# Tuning a minibinder against the Sesamum Gag-pol polyprotein

Target, the Gag-pol polyprotein from Sesamum (possibly one domain of it): MMTEESREKQEIIFGSQDLEKDVATNNDAVVISATIANFWVKKVLMDSGSSADIIFYKAFSQMGINNAELTWVNTPLTSFSGSIVEPVGEVTLPISLGSYPKWITKMVKFFIVDTPSAYNVILGRPSLNAFQAIASTYHLKLKFSTPNGIGEEVGDQRQARECYANSLKKKANDPPNESSNRGKASINPEDVIATRDEKDPLATKKRKVEERMGPIEEVKTIDLTQ

Starting minibinder: QVFSLYPGLSEEKQEIFQKYQQKMQEAAEEFLEENKGGDDPDLSQLVIFGMNKMLYEFLKENAGLSEEEFARRMEELFKEFKEFLEELR

This is the structural model for those sequences.
């Protein structure tokens, strides 16, 4: 076990061992999944150009947090392009990065923004600094400090490419819905596993957590053209 | 930056919260080690969900307390979290 002073002096290093297969030829954004509060949230963009940490309202609305818990703010946000966005409100939530044993949770203030976005969340400089994190677009990887050493999250190329493709879609494809989604049961594999067998030891543990804490759900990405 | 994380929480309460948050993480790590949860990402995820929910609800309900009462309630939260871990065994 490292001492607290020793942990504070840990260096973040990226070497050739950090190159994921086929990553060296990509221009993908660093997009990860993370636990925010009691939700597994996909499409989390690492953006050191952002002065704020943001949850987009469509993602926030899936998280079961009452809008009354938002603190009203009068703080216009300016994007890199110069667009001005006014947050719906702000809320401080725990966010967890990494996996056992190299994991850490930080309380992060998120601005809730009601603007169409291909991403669910943007982690900007405040959270990146709180995690002492460095994102490498070349290695498609995020590294950060944890009590047990340097943790990491590998960028998800599929999510990054999906987000990029969605960002190219304007309002040109704005049908209300697709009939296949409404005329057929579309079952998320995670949902099927979670509700399949109440005798499964893990399903029992999940039920106990949900009875104590409320529902546990994955934050789903909503296609803006849906 | 510290100010933006906990706008209604004094510096001393922030230190108390972080101390207990670390104690909760340490208890979670001990639990996962004992139950091989490090090789079971779903169990690890349930532990993280519970911890995060408890931390969030605590701040929502207790940020306005005196420093002494805040510390006492953090100790109670920590005990509740250990009970939660026992329920997962």
């Amino acid at each position: 076990m490292m001492t607290e002073e020793s942990r504070e002096k840990q260096e973040i290093i990226f070497g050739s061992q950090d190159l994921e297969k086929d990553v060296a030829t990509n221009n993908d954004a660093v997009v990860i999944s993370a636990t925010i509060a009691n939700f597994w949230v996909k499409k989390v963009l690492m953006d050191s150009g952002s002065s704020a940490d943001i949850i987009f309202y469509k993602a926030f609305s899936q998280m079961g947090i009452n809008n009354a818990e938002l603190t009203w703010v009068n703080t216009p946000l300016t994007s890199f392009s110069g667009s001005i966005v006014e947050p719906v409100g702000e809320v401080t939530l725990p966010i967890s990065l990494g996996s056992y044993p190299k994991w850490i949770t930080k309380m992060v203030k998120f601005f809730i923004v009601d603007t169409p976005s291909a991403y669910n969340v943007i982690l900007g400089r405040p959270s990146l600094n709180a995690f002492q994190a460095i994102a490498s677009t070349y290695h498609l990887k995020l590294k950060f400090s944890t009590p047990n050493g340097i943790g990491e999250e590998v960028g998800d190329q599929r999510q990054a490419r999906e987000c990029y493709a969605n960002s190219l879609k304007k309002k040109a494809n704005d049908p209300p819905n697709e009939s296949s989604n409404r005329g057929k049961a579309s079952i998320n594999p995670e949902d099927v596993i979670a509700t399949r067998d109440e005798k499964d030891p893990l399903a029992t543990k999940k039920r106990k957590v949900e009875e104590r804490m409320g529902p546990i759900e994955e934050v789903k990405t909503i296609d803006l053209t849906q | 930056q510290v100010f933006s994380l906990y706008p209604g929480l004094s510096e001393e309460k922030q230190e108390i919260f972080q101390k207990y948050q670390q104690k909760m993480q340490e208890a979670a790590e001990e639990f996962l080690e004992e139950n091989k949860g490090g090789d079971d990402p779903d169990l690890s995820q349930l532990v993280i969900f519970g911890m995060n929910k408890m931390l969030y609800e605590f701040l929502k309900e207790n940020a306005g307390l005196s420093e002494e009462e805040f510390a006492r309630r953090m100790e109670e939260l920590f005990k509740e979290f250990k009970e939660f871990l026992e329920e997962l065994r």

All structures and binding outcomes here came from prediction, and none was measured.

## The contacts with target W103, A37 and S96

The first step combined Q25->L and N52->Q on the binder. Q25 had rested against target W103 and hydrogen-bonded to its backbone, while N52 had touched A37 and P94 and hydrogen-bonded to S96 and the A37 backbone. The predicted outcome was a large loss of affinity, with no reliable placement of the binder. Leucine cannot make side-chain hydrogen bonds and glutamine's amide reaches farther than asparagine's, so either could have been responsible.

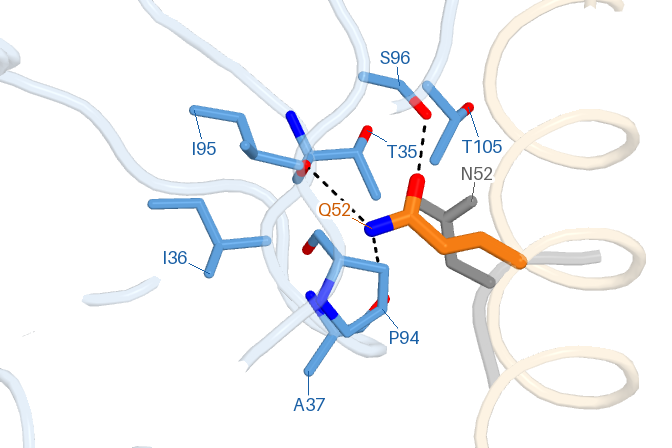
N52->Q near target A37, P94 and S96, with the old side chain gray, the new one orange and target residues blue. Dashes in these pictures mark polar contacts in a single prediction; the text follows the consensus of the predictions, so the two can differ.

Next, N52->F changed the same residue, alongside R89->D at the binder's tip, which had grazed target K205. With this pair, the modelled binder appeared to bind far less tightly. Again no credible complex emerged, plausibly because a bulky ring could not replace a small, hydrogen-bonding amide.

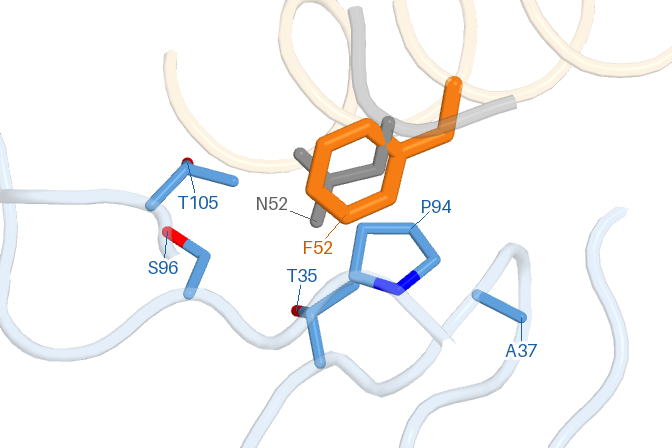
N52->F beside target A37, P94 and S96.

## The target's 202–216 stretch

L43->F and L46->Y enlarged neighboring residues on binder helix 2. L43 had brushed target L202 and K205, and L46 had lain against K205, K206 and V209. Under these substitutions, predicted binding was much worse. Both rings found contacts, and Y46 even hydrogen-bonded to E210, but binder hydrogen bonds to T92 and Y100 disappeared, and binder D40 approached the like-charged D200. The added bulk may have cost more elsewhere than it gained locally.

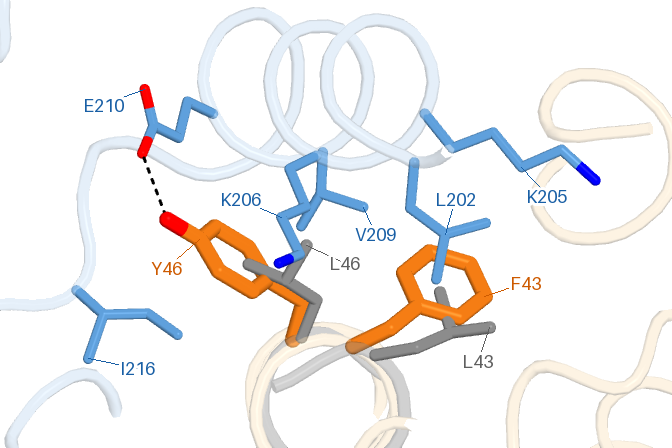
L46->Y and L43->F among target L202, K205, K206, V209 and E210.

The next step made S4->K, E33->N and F84->A. Binder S4 had skimmed target K109, E33 had hydrogen-bonded to Y100, and F84 had covered V209, R212 and M213. This binder was a weaker predicted hit than the incumbent, still the starting design. It sat differently: K4 had no stable partner, N33 still bonded to Y100, and A84 reached only R212. Losing the ring's hydrophobic cover was one likely cost.

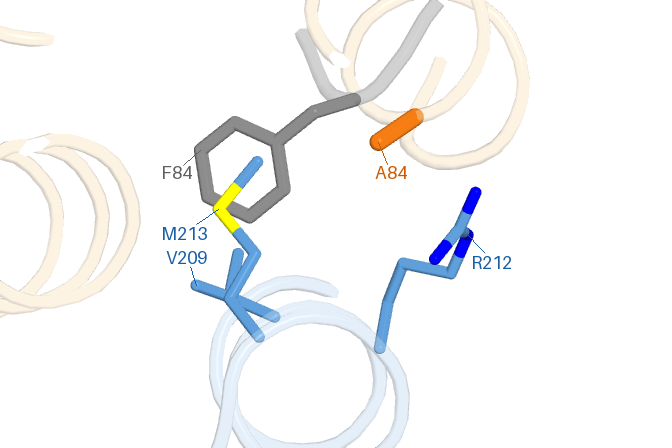
F84->A opposite target V209, R212 and M213.

## The target strands around T35 and M107

F17->W and I48->M altered binder residues that had contacted target M107 (F17) and T35 and W103 (I48). Upon these substitutions, the complex was predicted to form less readily. W17 additionally reached P94, but M48 let go of T35, the binder moved, and its hydrogen bonds to T35, T92 and T105 vanished. Either the larger ring or the unbranched methionine could have disturbed the fit.

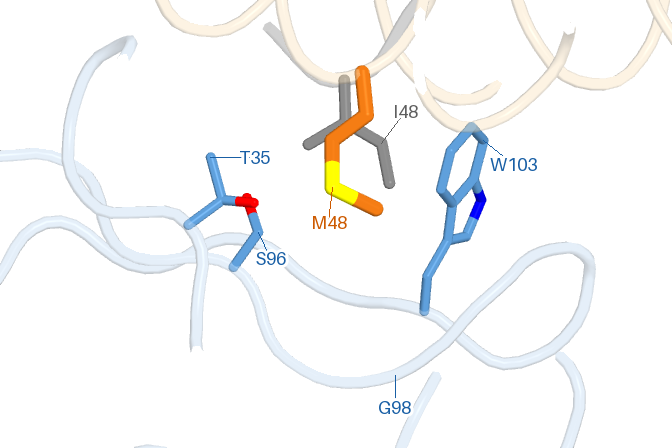
I48->M near target T35, S96 and W103.

Then came P7->E and Q45->P. Binder P7 had only grazed target E90, while Q45 had hydrogen-bonded to T35. As a result of the pair, computed affinity decreased. E7 bonded to T92 and touched K109, and P45 met N188, P189 and V192 instead of T35. Proline has no side-chain hydrogen-bonding group and tends to strain a helix, which may have outweighed those additions.

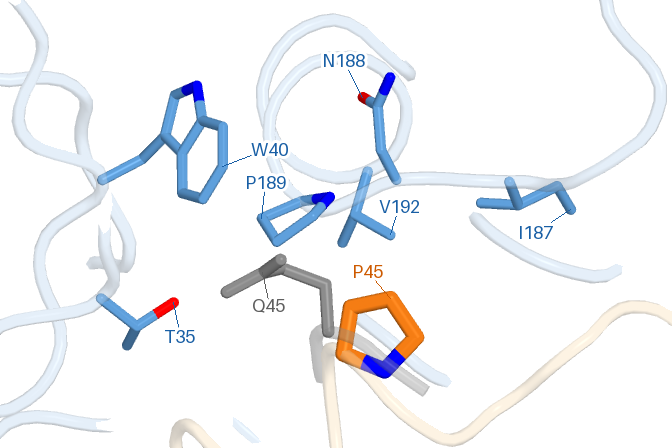
Q45->P with target T35, N188, P189 and V192.

S44->L changed a binder residue in light contact with target Y100, and N52->D changed the amide bridging A37 and S96. The prediction was a large loss of affinity. L44 settled against S99, Y100 and W103, while D52 kept the S96 bond but lost the one to A37. That would fit the A37 backbone needing a hydrogen-bond donor, which aspartate lacks, although L44 could have contributed.

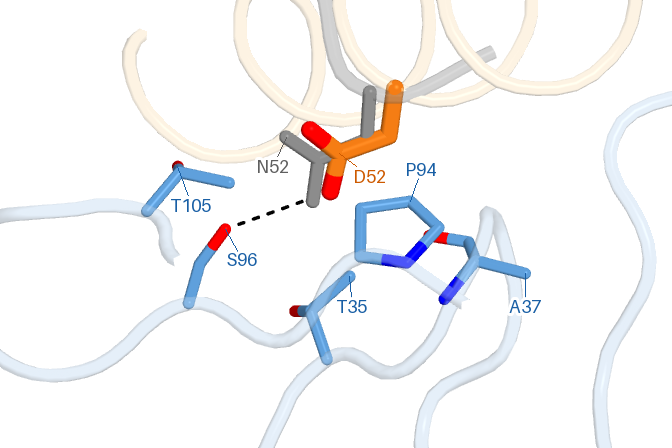
N52->D beside target A37, P94 and S96.

## The edges near target M107 and K205

L59->M and R89->Q involved binder residues with only glancing contacts, to target M107 and K205 respectively. With them, the binder appeared to bind about as tightly in the model. M59 still just brushed M107, and Q89 had no lasting contact, so probably little was at stake. The incumbent stayed.

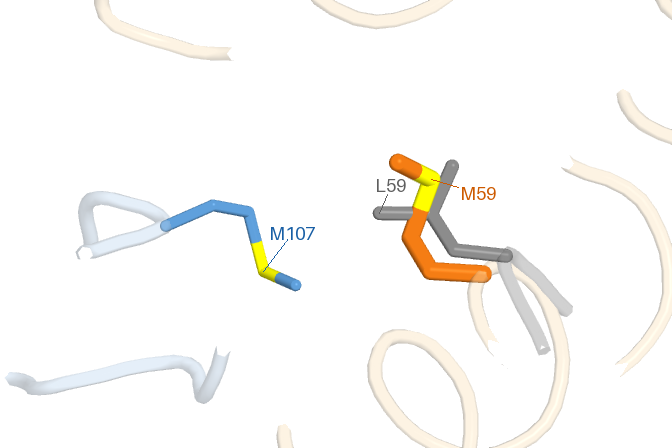
L59->M near target M107.

The following step paired Q21->M with L46->F. Binder Q21 had hydrogen-bonded to the target T105 backbone, and L46 had touched K205, K206 and V209. Under this pair, predicted binding was better, and the design became the incumbent. M21 lay across T105 and M107, while F46 contacted L202, K205 and K206. Nonpolar contact may have more than repaid the lost hydrogen bonds, including binder E33's to Y100, though this step could not divide the credit.

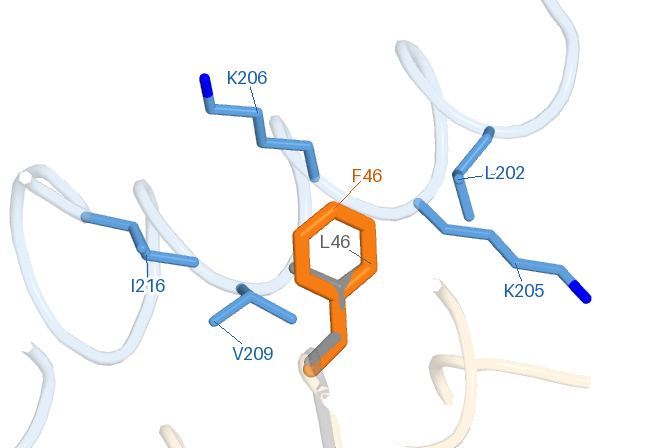
L46->F among target L202, K205, K206 and V209.

## The W103 strand and the P94 patch

On that background came Q25->E and L88->G. Binder Q25 had held the target W103 backbone, and L88 had leaned on V209. This binder was a far weaker predicted hit than the incumbent. It shifted, with E25 bonding to the T105 backbone instead and G88 making no steady contact. Glutamate cannot donate a hydrogen bond as glutamine does, and glycine both removes packing and loosens a helix, so both were suspects.

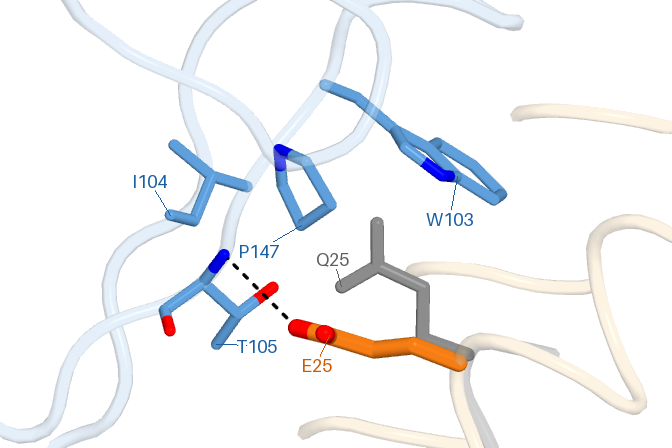
Q25->E along target W103, I104 and T105.

Q45->N, I48->L and Y56->F were all conservative substitutions. In the incumbent, Q45 had grazed target W40, I48 had touched T35 and W103, and Y56 had rested on L93 and P94 while hydrogen-bonding to E69. Upon the change, the modelled complex formed less readily. N45 lost contact, L48 added S96, and F56 added A37 and I65 but had no hydroxyl for E69. That missing bond was a plausible cost, as was weaker packing by binder M21 and A28.

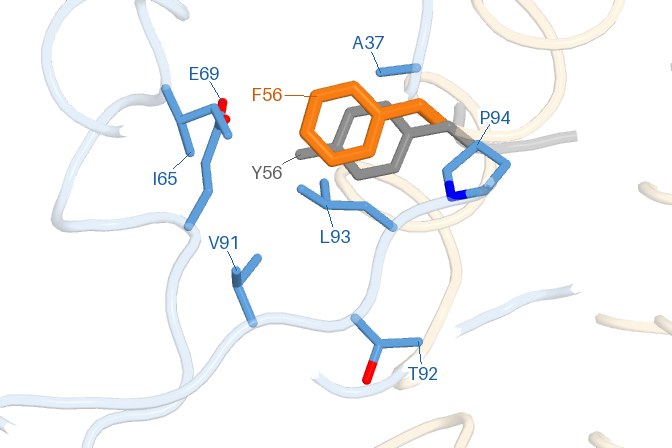
Y56->F with target A37, I65, E69, L93 and P94.

Q25->N, Q45->G and M54->V shortened the binder side chains that had met target W103, W40 and M213, respectively. As a result, predicted affinity fell sharply, and the binder could not be placed with confidence. Asparagine may have been too short to reach the W103 backbone, while glycine and valine could have destabilized helix 2.

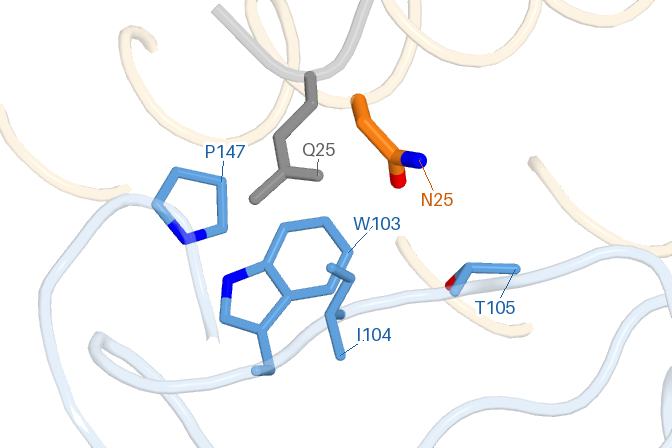
Q25->N near target W103, I104 and T105.

## Binder helix 2 against target M213 and K205

G50->R and K53->E came together. Binder G50 had been just within reach of target M213, while K53 had contacted N38 and M213 and hydrogen-bonded to the M213 backbone. The predicted outcome was a loss of affinity. The binder moved, R50 found no stable partner, and E53 merely brushed N38. Glutamate probably lacked the reach and the donor group that lysine had offered M213.

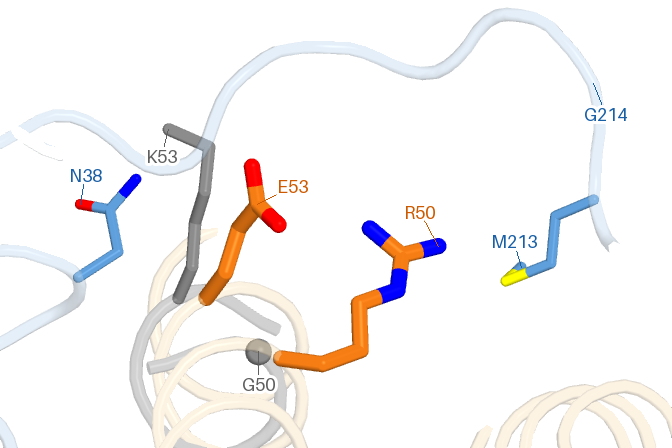
K53->E and G50->R near target N38, M213 and G214.

Next were S4->R and L43->A, at binder residues that had skimmed target K109 and pressed against K205, respectively. With these, the binder was predicted to bind less tightly. Neither new residue held a contact, and binder D42, F46 and F49 lost their contacts with L202, K205 and I216. Leucine may have helped seat this end of the helix, and arginine near K109 may also have been unfavorable.

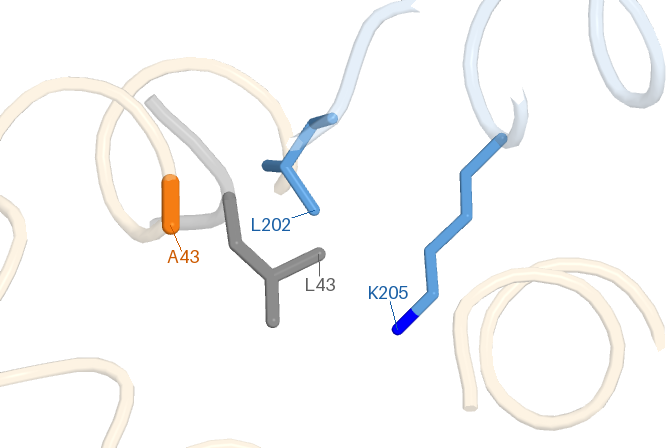
L43->A opposite target L202 and K205.

F46->L restored the original residue where the ring had touched target L202, K205 and K206, and L59->I varied the light contact with M107. Under this pair, computed binding was essentially unaffected, and the incumbent was kept. L46 covered the same residues plus V209, and I59 still only grazed M107. This suggested that the earlier gain owed more to Q21->M than to L46->F.

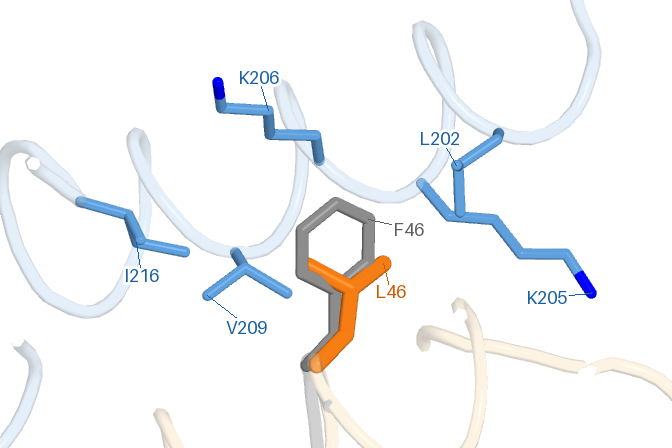
F46->L among target L202, K205, K206 and V209.

## The P94 patch and the aromatic pair Y100 and W103

Another step combined N52->T, Y56->L and E80->A. Binder N52 had bonded to target A37 and S96, Y56 had bonded to E69 and covered L93 and P94, and E80 had lightly touched R212. This binder was predicted to be a much weaker hit than the incumbent. It changed position, T52 kept the A37 bond but lost S96, L56 gave up E69 and L93, and A80 made no steady contact. The smaller side chains probably could not span this partly polar patch.

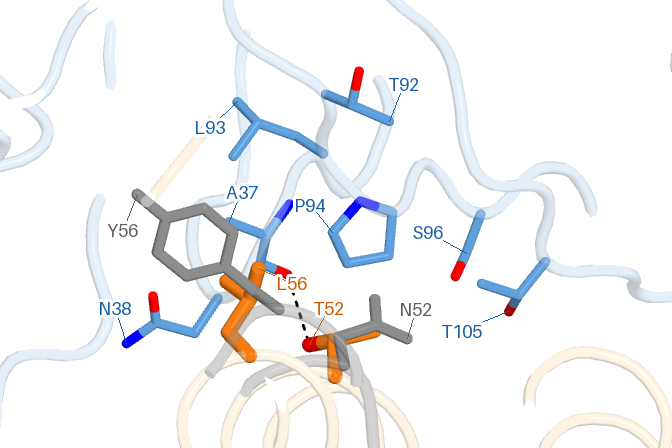
N52->T and Y56->L near target A37, L93, P94 and S96.

L32->F, L59->Y and K60->Q followed. Binder L32 had touched target Y100, L59 had brushed M107, and K60 had formed a salt bridge with E69. Upon these substitutions, the complex was predicted to form more readily, and this design became the incumbent. F32 contacted both Y100 and W103, Y59 reached T92 and M107, and binder E29 and E33 regained hydrogen bonds to W103 and Y100. Q60 only grazed E69, V91 and T92. The rings' broader coverage may have outweighed the lost salt bridge, but no substitution was tested alone.

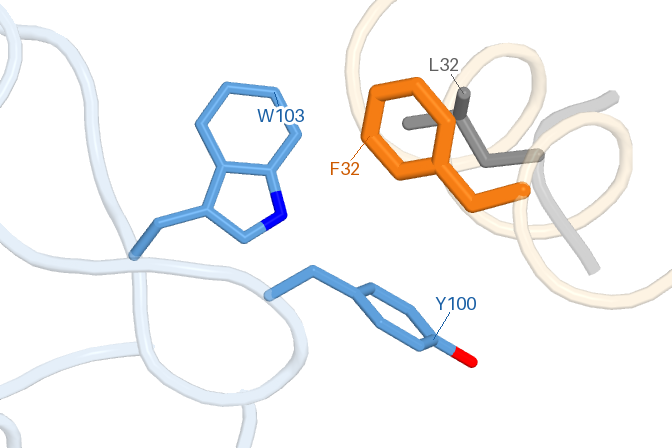
L32->F beside target Y100 and W103.

E29->A and I48->V were made on that design. Binder E29 had lain against target Y100 and W103 and hydrogen-bonded to W103 and N148, while I48 had touched W103. As a result of the pair, predicted affinity decreased, so the incumbent stood. V48 still met W103, but A29 hardly reached either ring, making the loss of glutamate's packing and hydrogen bonds the likelier cause.

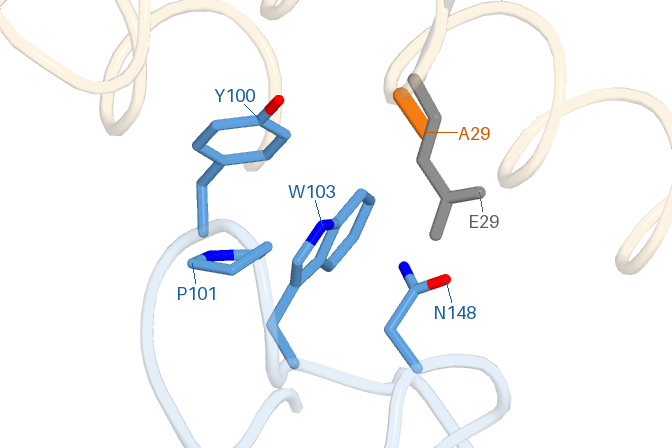
E29->A with target Y100, W103 and N148.

## What this target wants from a binder

The best design carried Q21->M, L32->F, L46->F, L59->Y and K60->Q. Its predicted binding was far better than the starting design's, and its interface was modelled with confidence.

Final sequence: QVFSLYPGLSEEKQEIFQKYMQKMQEAAEEFFEENKGGDDPDLSQFVIFGMNKMLYEFYQENAGLSEEEFARRMEELFKEFKEFLEELR

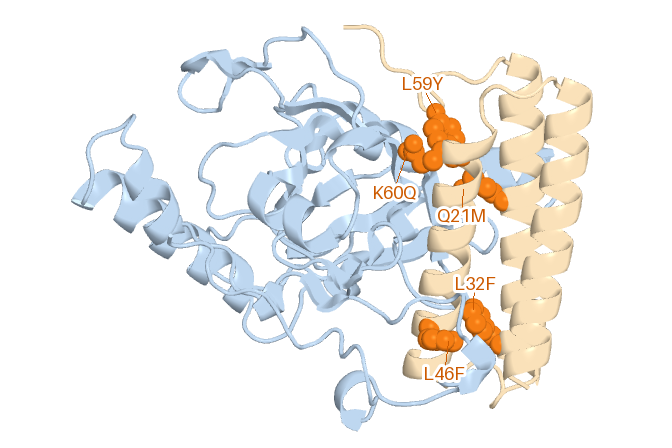
The whole final complex, with the target pale blue, the binder pale orange and side chains that differ from the start as orange spheres.

The predictions favored keeping precisely sized amides at binder positions 25 and 52: glutamine for the target W103 backbone, and asparagine for A37 and S96. Every design that altered either fared far worse, although each also carried other substitutions.

Around target Y100 and W103, they favored the binder's F32, I48 and hydrogen-bonding E29. Along T92, T105 and M107, they favored broad, mostly nonpolar contact from M21 and Y59, beside the retained F17. Y56 suited the L93 and P94 patch, with its hydroxyl reaching E69, and the unvaried F49 covered T35, N38, F39 and W40. Position 46 accepted leucine or phenylalanine, and the K60 salt bridge appeared dispensable.

The changes to avoid, with the same caution about combined substitutions, were proline or glycine in the binder's helices, a positive charge at position 4, glutamate at 53, shrinking L43 or F84, and enlarging 43 and 46 together. New contacts often failed to improve predicted binding when they came at the expense of existing hydrogen bonds.